Side-chain changes in a minibinder against a PadR transcription regulator

The target was a bacterial protein, the transcription regulator PadR N-terminal domain-containing protein.

Target sequence: MGRKTLETLTESMFYVLMALLRQARCGTEIAEYISAVTQSRVRLGPGTLYTILAKFEEVGLIRETAVEGRKRTYALTDAGLERYEEELVRLRSCLADAEEERRAMDYETEDGAQTVPG

Starting binder sequence: NWEEIALEGAFFLQYLMRMIKKGTNFSPEILETIDKLYIRLAKMMQIEDEADGNELTEEQEKEMNSLADEVKEIEEKLDELLEKQQ

This is the structural model for those sequences.
């Protein structure tokens, strides 16, 4: 069963899950949350947000909690929370690896070594 | 403001499409009006895709606002028609 989509969350997808951690939100509230928490570094247009929410509902990471006409409110499911937690662990590991590499660069820079991580 | 209208409209269209899939027998007039909604929302999504994350040009913004006004009118008509059909 491919419940996790096996794989890759985009940055936008991650923030959509984060927006639903503490409360159900409608789509516009999700967009506002993401803009606020990232100081507009991550901006979701309505098409992208719709696509993410529709996919998350399809694969069971979120569900509708209020459906009345046009406005829909979504809440995170247990599967959605699990997927968020898995991504958080992954991001912590990536950060830890990057910090270790930065420390190695600092030693090489003190000795006059040139590094080109980018 | 067109951003809110586009997002909420897309979800409303999805809701209507789900009702059709479940066997709701909408009148021909309602189905035609749903198609008009789809056309406007699809155009808004197309313009957003063409901008590819960049700010909209003044022309694109004007077109989006015009489409958003049409979407609101269509949604009001749909609300009226749906109430009558029950």

All complexes were modelled, and the binding outcomes were predictions drawn from them rather than measurements.

The first variant, Y15W, changed Tyr15 in the binder's first helix, which grazed target Gly69 and Arg72. In predicted binding, it looked much like the starting design, which remained the baseline. Trp15 made no steady target contact, suggesting that the larger ring had nothing to add.

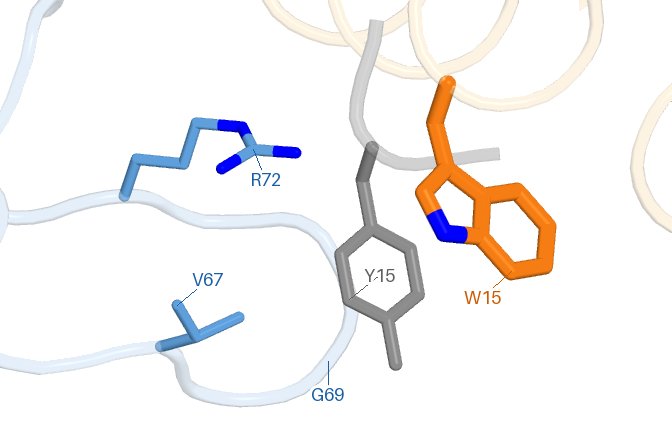
Y15W near target Val67, Gly69 and Arg72, with the old side chain in gray, the new one in orange and target residues in blue. Each close-up shows one of several predicted models, with close polar atoms joined by dashes; the text follows the consensus of the predictions, so the two can differ.

Y15H replaced the same peripheral tyrosine with histidine. Predicted affinity stood above that of the baseline, and the change was carried forward. His15 had no steady target contact in this model, so the contacts did not explain the gain.

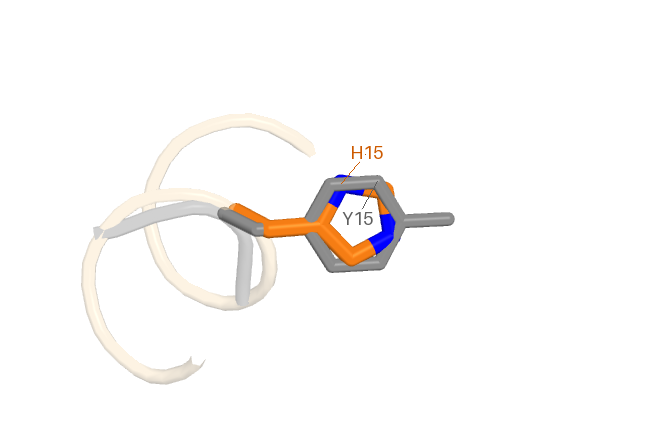
Y15H, with the old binder laid onto the new pose and no target residue close enough to be drawn.

A10L enlarged binder Ala10, a first-helix residue lying against target Tyr50. The complex was predicted to be tighter, and this variant became the baseline. Leu10 still met Tyr50, while binder Met45 lost its contact with target Gly47. Leucine probably covered the aromatic ring more fully than a methyl group could.

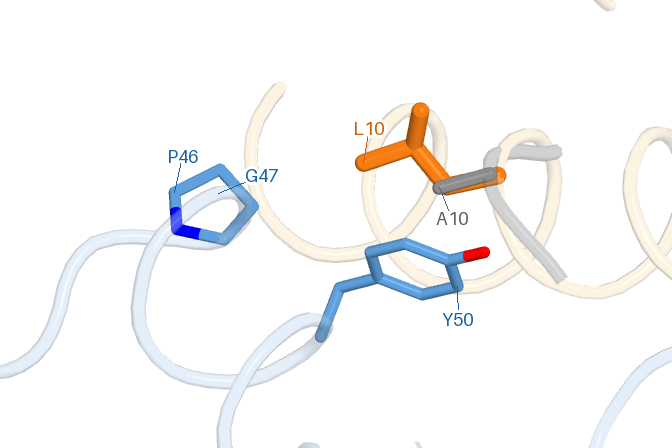
A10L near target Pro46, Gly47 and Tyr50.

L10V+F12W altered that leucine on target Tyr50 together with binder Phe12, which rested against target Arg70. The predictions made it a large step backward, and the baseline was kept. Both new residues retained these partners, and binder Leu7 gained contact with target Pro46. Valine's weaker preference for helices or tryptophan's bulk may have been responsible, but the variant did not separate them.

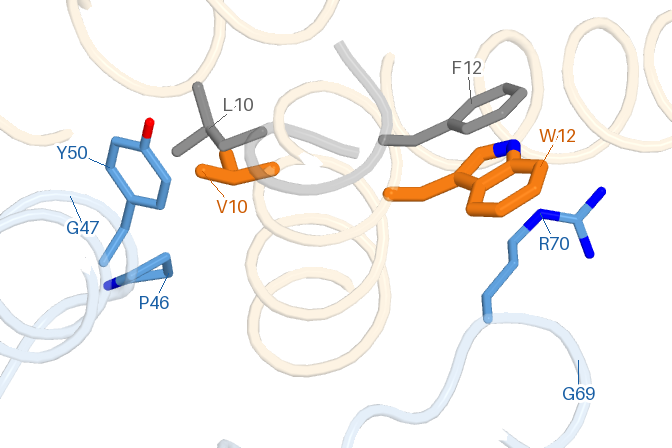
L10V+F12W near target Pro46, Gly47, Tyr50, Gly69 and Arg70.

F11I+Q14H changed two residues of the binder's first helix: Phe11 touched target Tyr50, Leu53 and Arg72, and Gln14 lay against Tyr50 and hydrogen-bonded to it. Computed affinity rose above the baseline, and both changes were adopted. His14 preserved both interactions with Tyr50, whereas Ile11 touched only Arg72. Binder Glu4 and Leu7 gained contacts with target Thr28 and Pro46, respectively, and binder Glu8 left target Arg70 to hydrogen-bond with Thr28. A smaller residue at position 11 may have let the helix settle toward Thr28, although neither change could be credited alone.

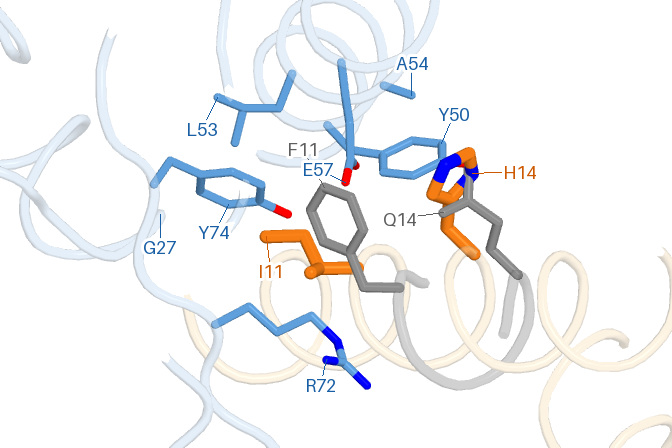
F11I+Q14H near target Tyr50, Leu53, Arg72 and Tyr74.

L10P put proline in place of binder Leu10, the partner of target Tyr50. The complex was expected to be far looser, and the change was dropped. The binder could not be placed with confidence. Proline lacks a backbone amide hydrogen and probably disrupted the main binding helix.

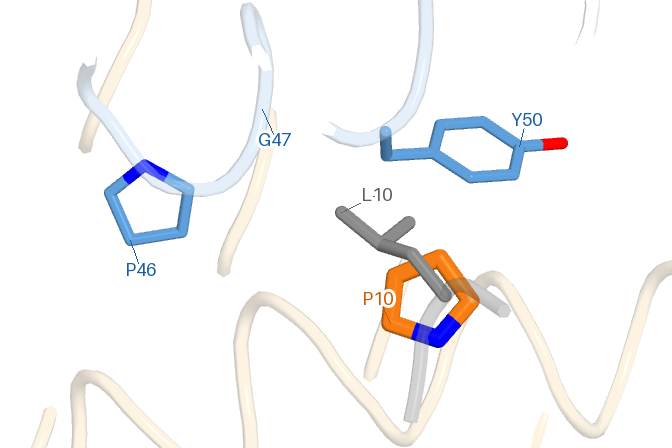
L10P near target Pro46, Gly47 and Tyr50.

I11W introduced tryptophan at binder Ile11, which touched target Arg72. In predicted binding this was a setback, so isoleucine stayed. Trp11 reached target Tyr50, Leu53, Ala54, Glu57, Arg72 and Tyr74, hydrogen-bonding to the last, and binder Glu75 gained a backbone hydrogen bond with target Arg70. However, binder Glu4 and Glu8 both lost target Thr28. The broad ring seemed to gain local contact at the expense of the seating of the helix.

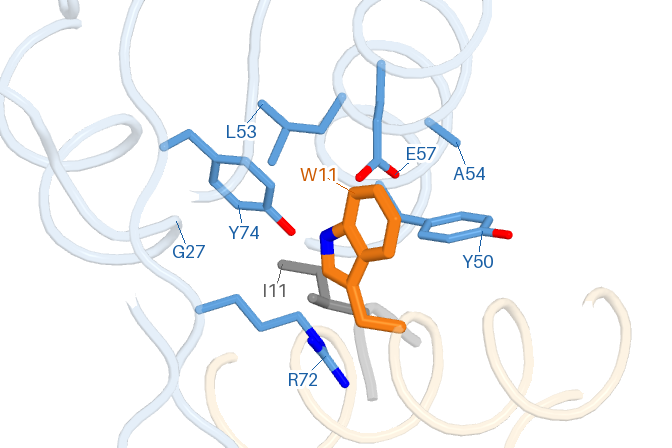
I11W near target Tyr50, Leu53, Ala54, Glu57, Arg72 and Tyr74.

L7N+E8Y changed two neighbours in the first helix. Binder Leu7 sat among target Gly27, Pro46, Leu49 and Tyr50, while binder Glu8 hydrogen-bonded to the backbone and side chain of target Thr28. Predicted affinity fell far below the baseline, which was retained. No reliable binding arrangement emerged. Placing a polar amide in a largely nonpolar pocket and removing the carboxylate from Thr28 were both plausible causes.

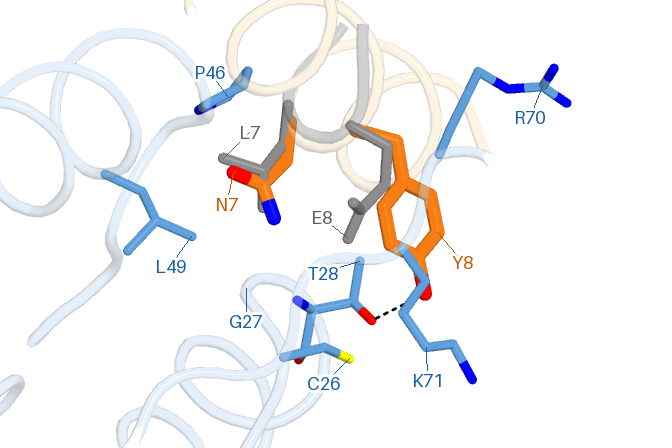
L7N+E8Y near target Gly27, Thr28, Pro46 and Leu49.

E48D shortened Glu48 in the binder's second helix, which touched target Pro46 and hydrogen-bonded to the backbone of target Gly47. The modelled complex was about as tight as before, and the baseline did not change. Asp48 only brushed Pro46 and lacked the hydrogen bond, implying that this bond contributed little.

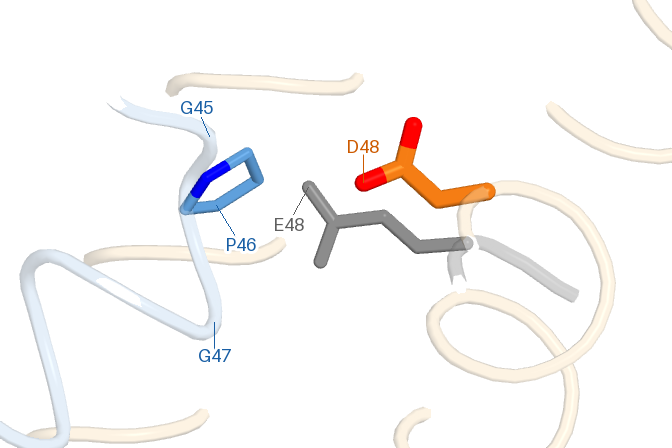
E48D near target Gly45, Pro46 and Gly47.

F12I replaced the ring of binder Phe12, which lay against Arg70 in a target loop. The variant looked weaker in the predictions and was set aside. Ile12 still touched Arg70, but a flat ring may have suited the arginine better than a branched aliphatic chain did.

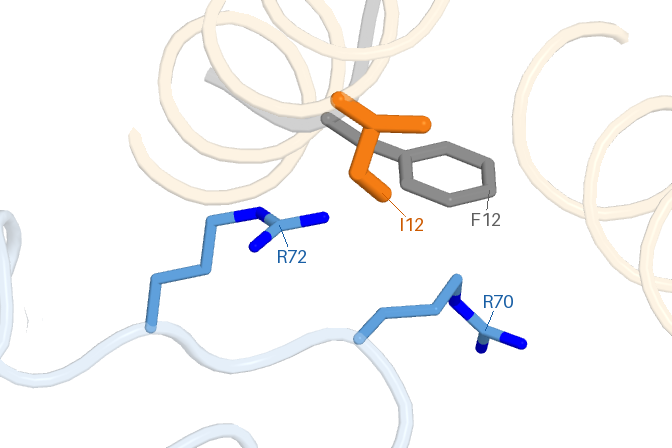
F12I near target Arg70 and Arg72.

L7M+L10A exchanged both binder leucines that met target Tyr50, including Leu7 in its pocket by target Gly27, Pro46 and Leu49. Expected affinity stood far below the baseline, and neither change was kept. The model gave no trustworthy placement. Alanine had already proved less favorable than leucine at position 10, and the flexibility of methionine may have added to the loss.

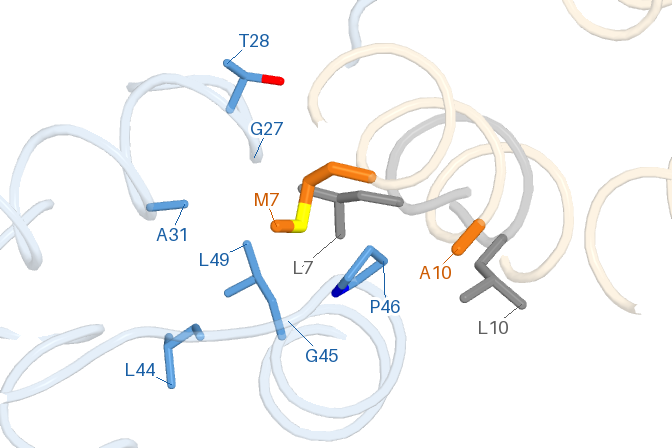
L7M+L10A near target Gly27, Thr28, Pro46 and Leu49.

D79P changed Asp79 in the binder's third helix, which formed a salt bridge with target Arg70. The complex was predicted to be looser, leaving the baseline in place. Pro79 had no steady target contact, and binder Phe12 also lost Arg70. The cost could have come from the missing charge, distortion of the helix or both.

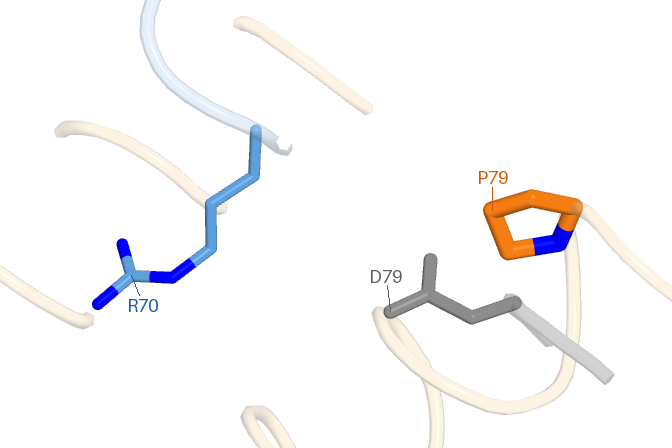
D79P near target Arg70.

L10I swapped binder Leu10, on target Tyr50, for its isomer. Predicted binding suffered badly, and leucine was retained. Ile10 still touched Tyr50, but the salt bridge between binder Arg18 and target Glu57 disappeared. Like valine, isoleucine branches next to the backbone, a shape that probably fitted this helical position poorly.

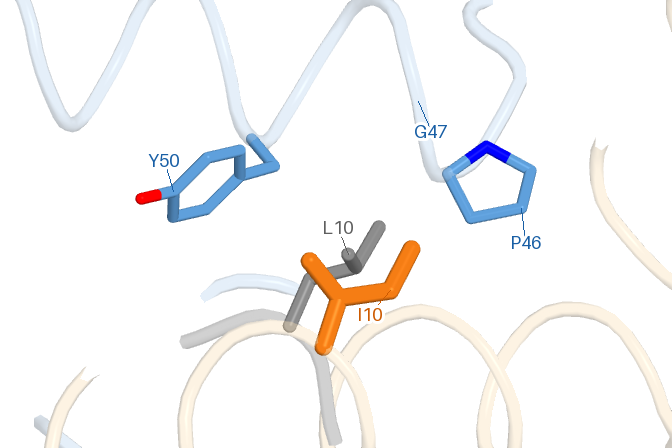
L10I near target Pro46, Gly47 and Tyr50.

L7E+L10E put glutamates at the two binder leucines that covered the target surface around Pro46 and Tyr50. Computed affinity lay far below the baseline, and the variant was discarded. The binder's position was left uncertain, probably because burying carboxylates against this largely nonpolar surface was costly.

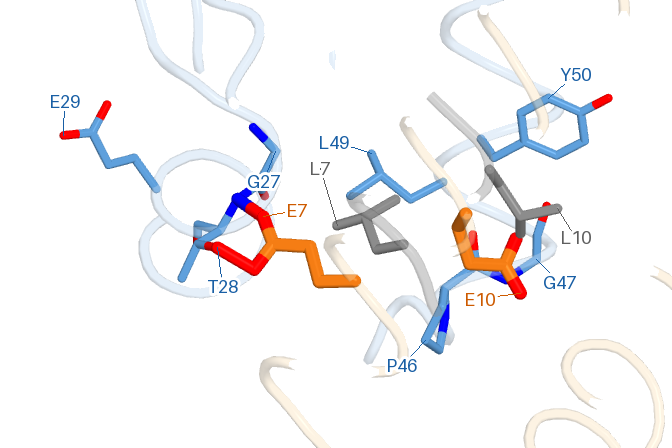
L7E+L10E near target Gly27, Pro46, Leu49 and Tyr50.

H15Y+T24V restored tyrosine at binder His15, which by now touched target Arg72, and changed Thr24, a binder loop residue with no steady target contact. The complex was predicted to be about as tight as the baseline, which was kept. Tyr15 also touched Arg72, and Val24 made no steady contact. Histidine's earlier advantage may therefore have depended on the surrounding sequence, or been masked by the loop change.

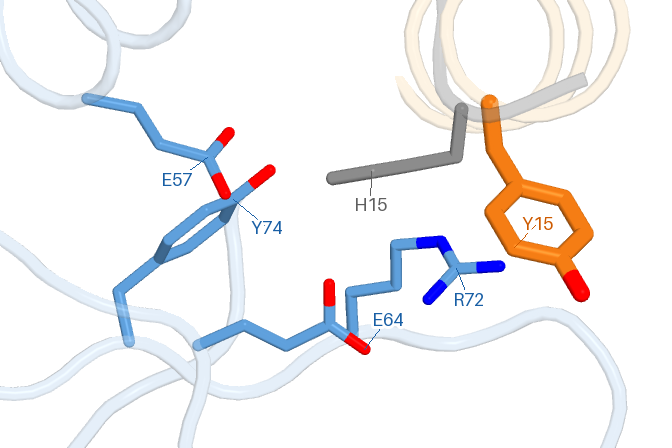
H15Y near target Glu57, Glu64, Arg72 and Tyr74.

I11F+H15F placed phenylalanines at binder Ile11 and His15, both in contact with target Arg72. The predictions showed a large decline, and the pair was not adopted. Phe11 reached target Tyr50, Leu53, Arg72 and Tyr74, while Phe15 only grazed Arg72. Binder Glu75 gained a backbone hydrogen bond with target Arg70, but binder Glu8 lost a hydrogen bond to target Thr28. The resemblance to I11W suggested that bulk at position 11 unseated the helix, although Phe15 may have contributed.

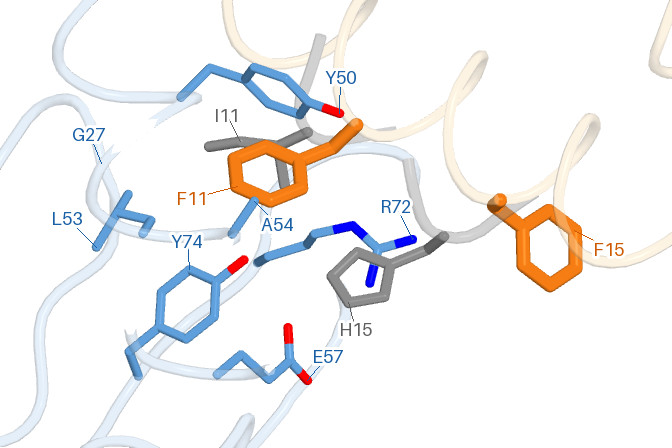
I11F+H15F near target Tyr50, Leu53, Arg72 and Tyr74.

The best design overall carried A10L+F11I+Q14H+Y15H. It was predicted to bind far better than the starting design, and its interface was modelled with confidence.

Final binder sequence: NWEEIALEGLIFLHHLMRMIKKGTNFSPEILETIDKLYIRLAKMMQIEDEADGNELTEEQEKEMNSLADEVKEIEEKLDELLEKQQ

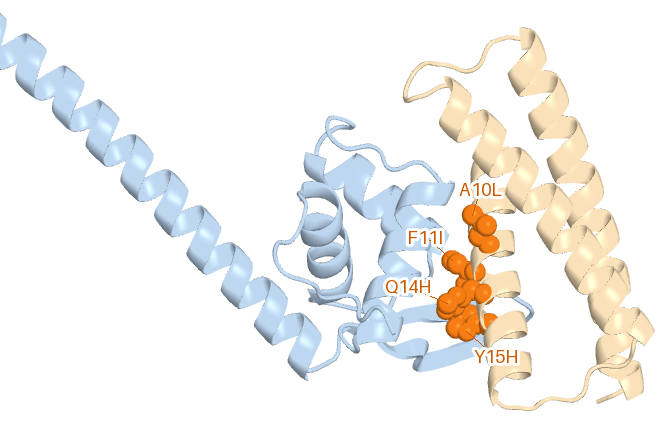
The whole final complex, with the target in pale blue, the binder in pale orange and the side chains that differ from the start as orange spheres.

Taken together, the predictions favored an interface carried by the binder's first helix, with leucines at positions 7 and 10 covering the target surface around Pro46 and Tyr50. The evidence was firmest for Leu10, since Leu7 was never changed alone. Compact Ile11 was favored alongside His14, which hydrogen-bonded to target Tyr50, in an arrangement that let binder Glu4 and Glu8 reach target Thr28. Target Arg70 was best served by binder Phe12 and the acidic Asp79, with Glu75 supplying another salt bridge. Binder position 48 tolerated a shorter acid, and position 15 accepted histidine or, alongside T24V, tyrosine. The predictions disfavored proline in the contacting helices, branching next to the backbone at positions 10 and 12, and variants with polar or charged replacements for the leucines. They also disfavored large rings at position 11, even when these touched more of the target.